Designing a minibinder against a DUF2845 domain

A tyrosine sits on one strand of the target, among lysines, arginines and a nearby tryptophan, offering both a flat ring and a hydroxyl to a partner. The target is a DUF2845 domain-containing protein from Hyphomicrobiales, possibly just one domain of it, and the binder has 79 residues.

Target sequence: MLLAISAAWLGFKALRNLSRKQALTRRREELIGKYGQEVAEEILAGKVWQGMSEPQLLDSWGSPVEVGREVIRNKVKETWKYGQTGKNRFLNRVYLENGIVIGWKN

Starting binder sequence: SPFRDDNFFFADRRGRFVRLKVRARKPGPDRYELFISVKGRRYYLPGSKEALLRRIKELADVDDDEYLLEDIFDFDDDD

Here is the predicted structure of the unmutated complex.
Amino acid sequence: MLLAISAAWLGFKALRNLSRKQALTRRREELIGKYGQEVAEEILAGKVWQGMSEPQLLDSWGSPVEVGREVIRNKVKETWKYGQTGKNRFLNRVYLENGIVIGWKN
Amino acid sequence: SPFRDDNFFFADRRGRFVRLKVRARKPGPDRYELFISVKGRRYYLPGSKEALLRRIKELADVDDDEYLLEDIFDFDDDD
């Protein structure tokens, strides 16, 4: 009984680990299909860069806690805010102009 | 008032990558003290928001990043 329980538990952990590995492989392949391998690798590394699109930023860092938006001189300016620690305190901000990352602050 | 540390990352007018390090405090209404590092040099910049924005844009060689740089001066006055 103890040997069979240990084998079943080890088999369960192996299947769960395989399932996680398969999910990561599917995500990598999806990102490669969307953006190509070079961009997919940067997204998987959680990077932000100048020229990054909104879908790419979402794929890299996920949804922001808050988005500031303002239209000035026919340009849409957005600030995507991450890691809220207070009322107006955020660990990271990403600045976009017309849906394209132009800079960030940490 | 305590100093706040920030790192800003953006492109200058020529498209070159810039890291602007800012250590800032606001001792009074429209009065700021900045210790900044940009393009390998360090500066002490006391003054008003408008004057300091103008100086920082000059030092960083940027035209249209005013919105991004305005966050240097985004202090919670209720603290």

At the start, the binder's first strand pairs with the target's backbone at Trp104 and Asn106. Its second helix lies over that tyrosine, the target's Tyr95. Each candidate makes one swap in the current lead, the best design so far. Nothing here is measured in a laboratory: every structure and every outcome is computed.

(1) With glutamine in place of Leu68, the predicted verdict on binding is much worse. Leucine, on the binder's second helix, rests against the target's Tyr95, and glutamine still reaches that ring. The likely cost is chemical: a polar amide gives up water less readily than a hydrocarbon does.

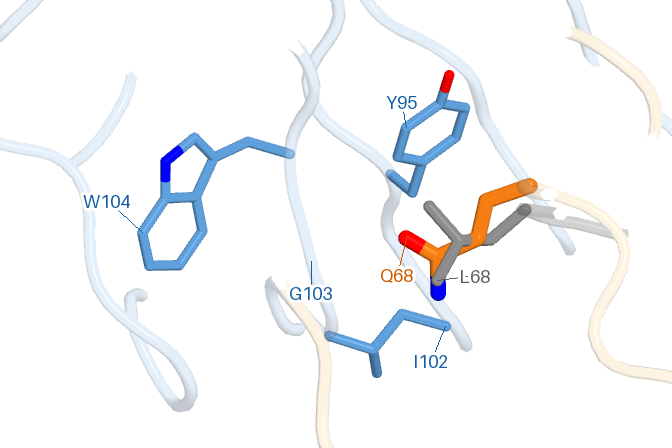
Glutamine in place of Leu68, with the old side chain gray, the new one orange, and the target's Tyr95, Ile102, Gly103 and Trp104 blue. Dashes in these pictures mark polar contacts in a single prediction; a bond that most other predictions lack is treated as absent in the text.

(2) The candidate with isoleucine in place of Ala11 is predicted to bind far more weakly than the current lead. Alanine, on the first strand, only grazes the target's Gln50 and Ile102. With isoleucine, the complex cannot be modelled reliably. A bulky, branched side chain may simply not fit.

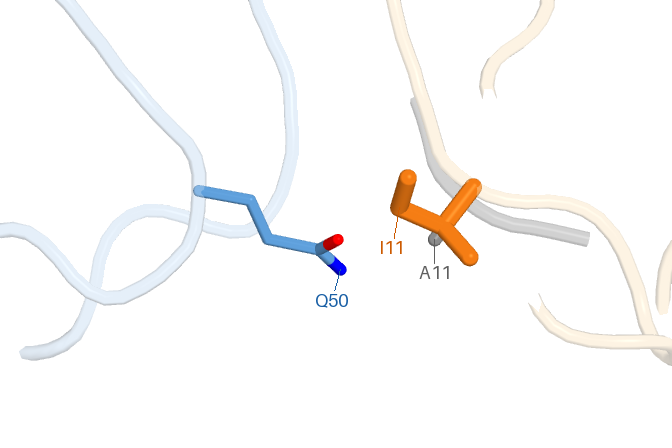
Isoleucine in place of Ala11, with the target's Gln50.

(3) Given phenylalanine in place of Leu68, predicted binding stays level. The ring keeps the contact with the target's Tyr95 and also reaches its Ile102. This position seems to accept a larger nonpolar group without rewarding it, so leucine stays.

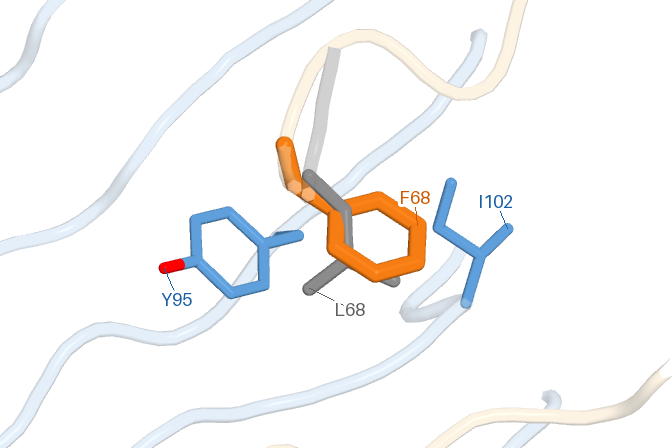
Phenylalanine in place of Leu68, with the target's Tyr95 and Ile102.

(4) Glutamate in place of Leu68 leaves the current lead with a large advantage in predicted binding. Leucine covers the target's Tyr95, whereas this candidate settles into no dependable arrangement. Burying a charge is generally costly. Together, the swaps at this position suggest that it needs nonpolar character.

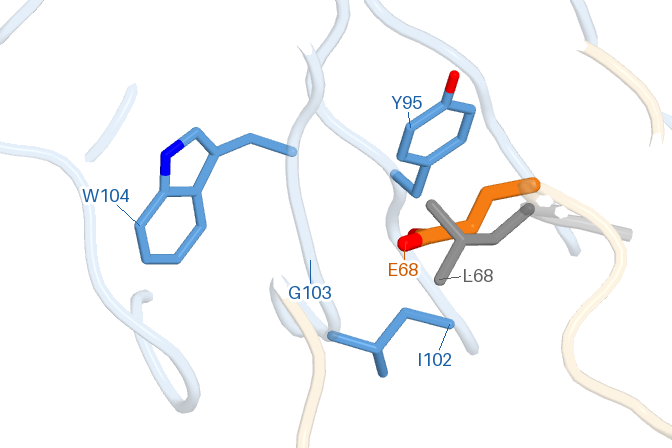
Glutamate in place of Leu68, laid onto the earlier design's pose, with the target's Tyr95, Ile102, Gly103 and Trp104.

(5) With tryptophan in place of Asp71, the target is expected to be bound far less well. From the second helix, aspartate forms a salt bridge with the target's Arg93, and both touches and hydrogen-bonds to its Tyr95. The candidate's placement is uncertain. Lost charge, a lost hydrogen bond and added bulk could each contribute.

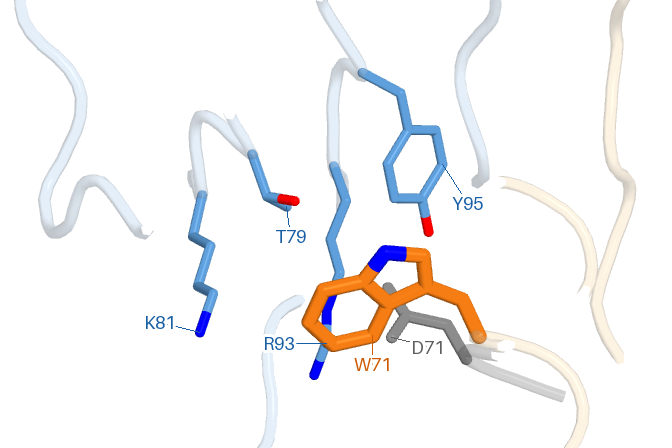
Tryptophan in place of Asp71, with the target's Thr79, Lys81, Arg93 and Tyr95.

(6) For tyrosine in place of Phe9, the computed verdict on binding is an improvement. Both rings lie against the target's Trp104, and both residues hydrogen-bond to it backbone to backbone. The added hydroxyl has no evident partner, so the contacts do not explain the gain. This candidate becomes the current lead.

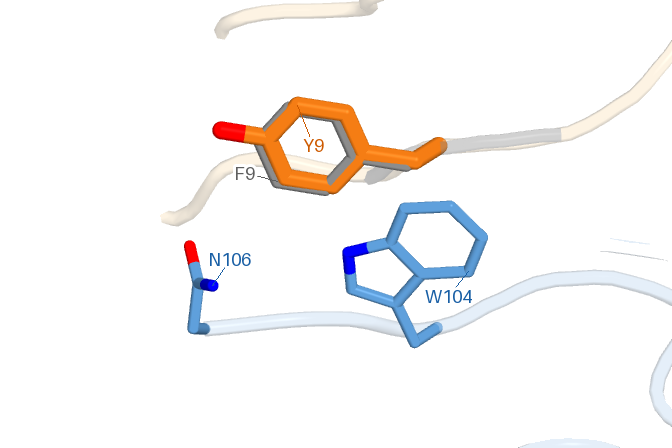
Tyrosine in place of Phe9, with the target's Trp104 and Asn106.

(7) The candidate with tyrosine in place of Phe8 is predicted to bind about as well as the current lead. Either ring leans on the target's Lys105, whose long carbon chain suits an aromatic neighbour. Elsewhere, the binder's Asp76 loses a hydrogen bond to the target's Asn88, at no apparent net cost. Phe8 stays.

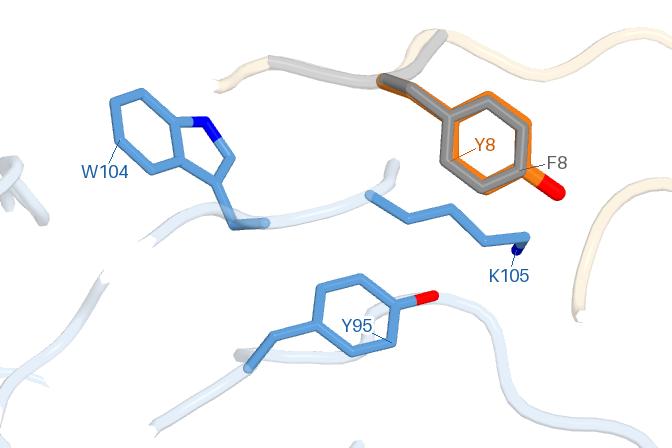
Tyrosine in place of Phe8, with the target's Tyr95, Trp104 and Lys105.

(8) Given alanine in place of Glu66, predicted binding rises. This loop glutamate, just before the second helix, merely brushes the target's Ile102, and alanine makes no lasting contact. Removing an unpaired charge near a nonpolar surface may help, though no new contact accounts for the gain. Ala66 joins the current lead.

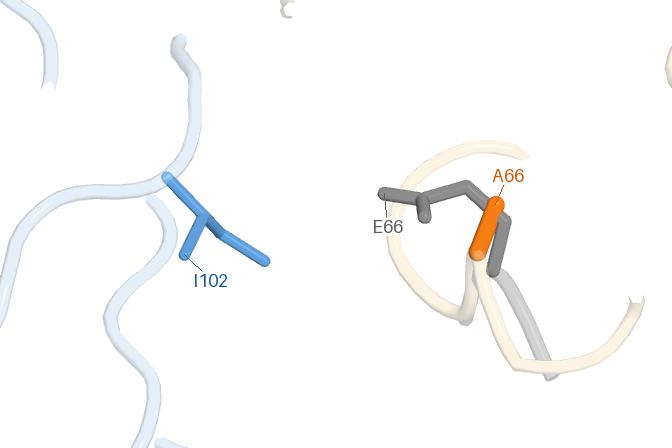
Alanine in place of Glu66, with the target's Ile102.

(9) Arginine in place of Asp74 ties with the current lead in predicted binding. The loop aspartate hydrogen-bonds to the target's Asn88 and forms a salt bridge with its Arg93. Arginine loses both and sets a positive charge near Arg93. The contacts would suggest a penalty, but perhaps water and loop flexibility soften it. Asp74 stays.

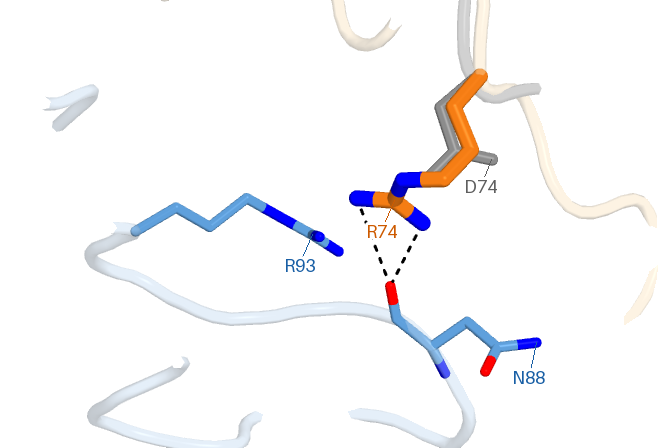
Arginine in place of Asp74, with the target's Asn88 and Arg93.

(10) With glutamate in place of Arg4, the target is expected to be bound about as well as before. Arginine, early in the first strand, sits near a like charge, the target's Arg89. Glutamate removes that pairing but finds no stable partner, which suggests that any repulsion is mild. The swap is not kept.

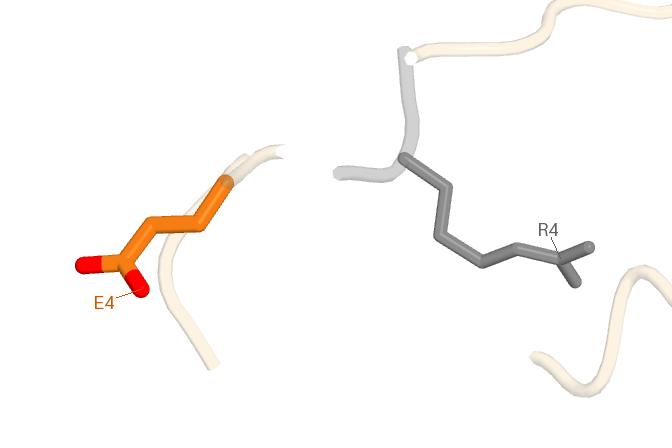
Glutamate in place of Arg4, with the old binder laid onto the new pose and no target residue close enough to draw.

(11) For tyrosine in place of Arg4, the predicted verdict on binding is no real change. The ring lies against the target's Arg89, replacing a like-charge encounter with a contact. Aromatic rings often suit arginine, but this one seems to add little, and the lead is unchanged.

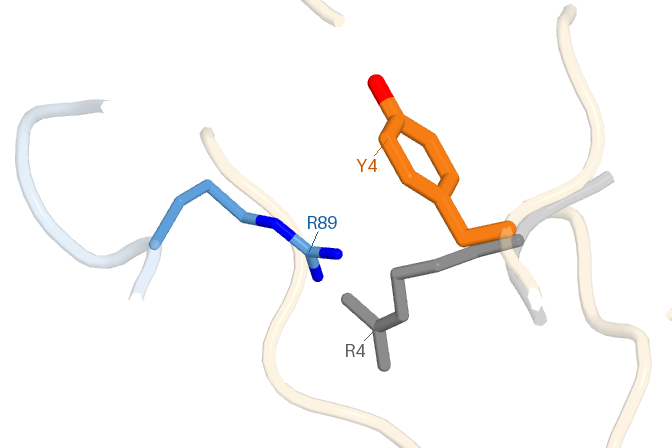
Tyrosine in place of Arg4, with the target's Arg89.

(12) The candidate with tryptophan in place of Tyr67 is a stronger predicted binder than the current lead. On the second helix, tyrosine contacts the target's Lys77, Tyr95 and Ile102 and hydrogen-bonds to the backbone of its Glu78 and Leu96. Tryptophan gives up those bonds, keeps the packing, and both touches and hydrogen-bonds to the target's Glu97. A broader ring with an NH donor plausibly fits this mixed nonpolar and charged patch better. Trp67 is carried forward.

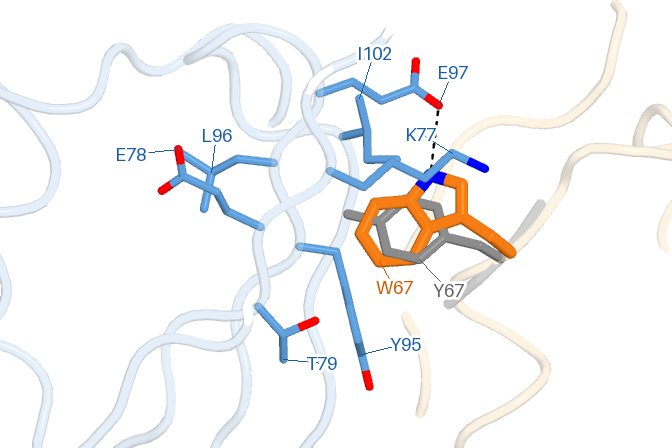
Tryptophan in place of Tyr67, with the target's Lys77, Glu78, Thr79, Tyr95, Leu96, Glu97 and Ile102.

(13) Given phenylalanine in place of Tyr9, predicted binding holds level. The backbone pairing and ring contact with the target's Trp104 persist. The binder's Phe8 gains contact with the target's Tyr95, and its Arg4 no longer sits near the target's Arg89. Since this reverses candidate 6 without a clear loss, the hydroxyl's benefit is doubtful or depends on the surrounding sequence. Tyr9 stays.

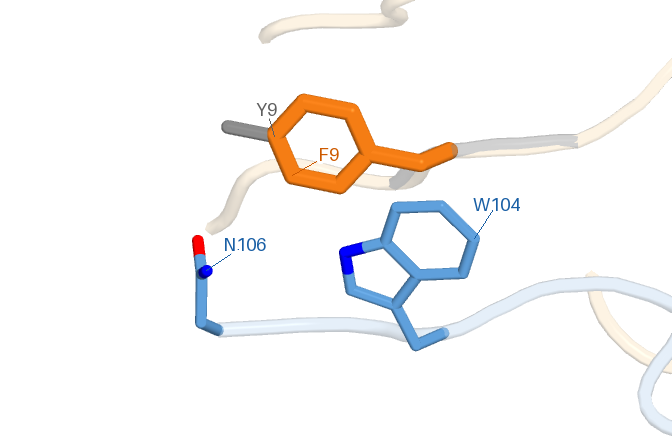
Phenylalanine in place of Tyr9, with the target's Trp104 and Asn106.

(14) Alanine in place of Phe17 draws even with the current lead in predicted binding. Phenylalanine reaches from the second strand to the target's Trp104, and alanine loses that contact. It appears dispensable, perhaps because the binder's Tyr9 also covers the tryptophan. The lead keeps Phe17.

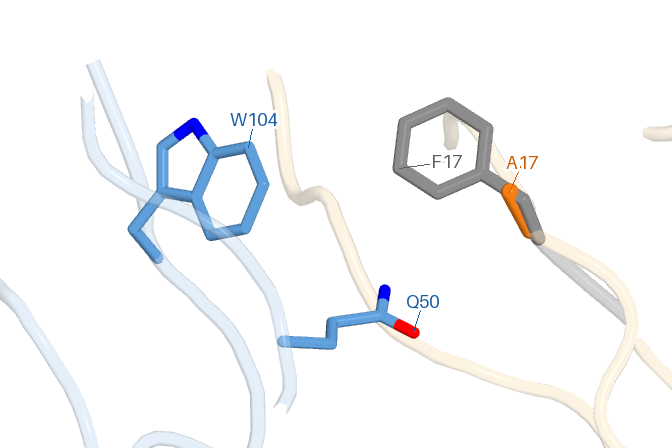
Alanine in place of Phe17, with the target's Gln50 and Trp104.

(15) With serine in place of Ala11, the target is expected to be bound equally well. Serine turns a glancing contact with the target's Gln50 into a hydrogen bond, and the binder's Arg4 no longer lies near the target's Arg89. Set beside isoleucine, this suggests that small size matters more here than polarity. Alanine stays.

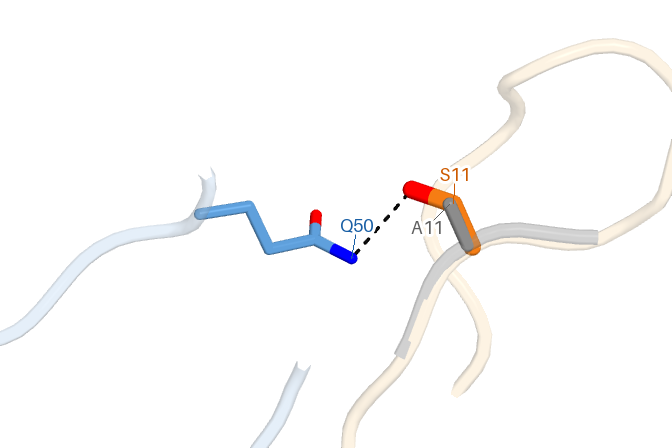
Serine in place of Ala11, with the target's Gln50.

(16) For lysine in place of Arg4, the computed verdict on binding is steady. Lysine keeps the positive charge but, unlike arginine, does not stay near the target's Arg89. Acidic, aromatic and basic residues all fare alike, so this position probably contributes little. Arg4 stays.

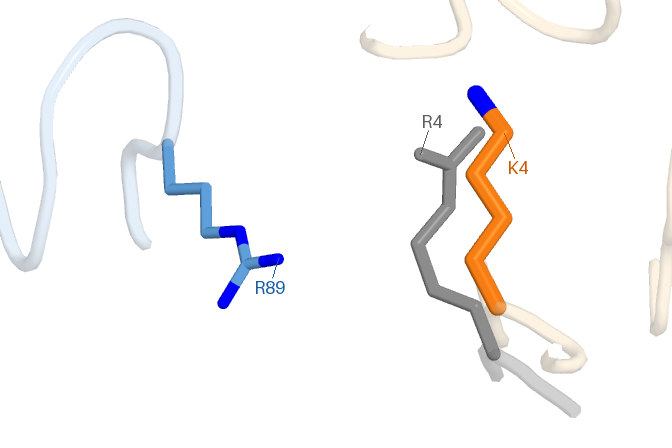
Lysine in place of Arg4, with the target's Arg89.

The best design overall is candidate 12, which combines Tyr9, Ala66 and Trp67. It is predicted to bind far better than the starting design, and its interface is modelled with confidence.

Final binder sequence: SPFRDDNFYFADRRGRFVRLKVRARKPGPDRYELFISVKGRRYYLPGSKEALLRRIKELADVDDDAWLLEDIFDFDDDD

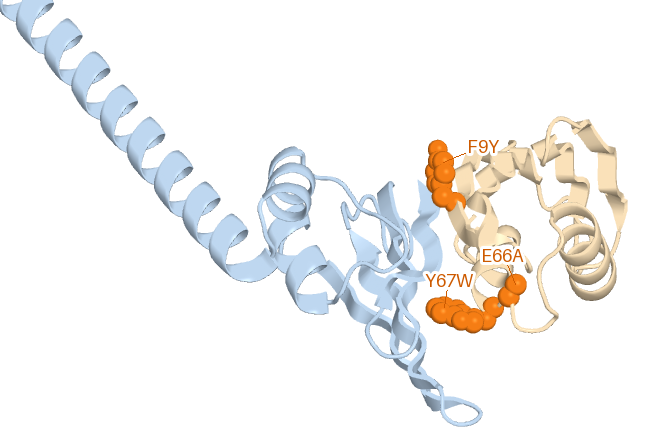
The whole final complex, with the target pale blue, the binder pale orange, and the side chains that differ from the start as orange spheres.

What does this target want? The predictions favor a helix that covers its Tyr95, with tryptophan at binder position 67, leucine or phenylalanine at 68, and aspartate at 71 to meet its Arg93. They favor alanine over glutamate at 66. Alongside, the modelled interface keeps a strand paired with the target's Trp104 and Asn106, with aromatic rings at binder positions 8 and 9 and a small residue at 11.

Binder positions 4, 17 and 74 tolerate the swaps tried, so a contact in a model need not be an important one. The swaps to avoid, by these predictions, are a polar or charged side chain at 68, a bulky branched one at 11, and a large aromatic in place of Asp71.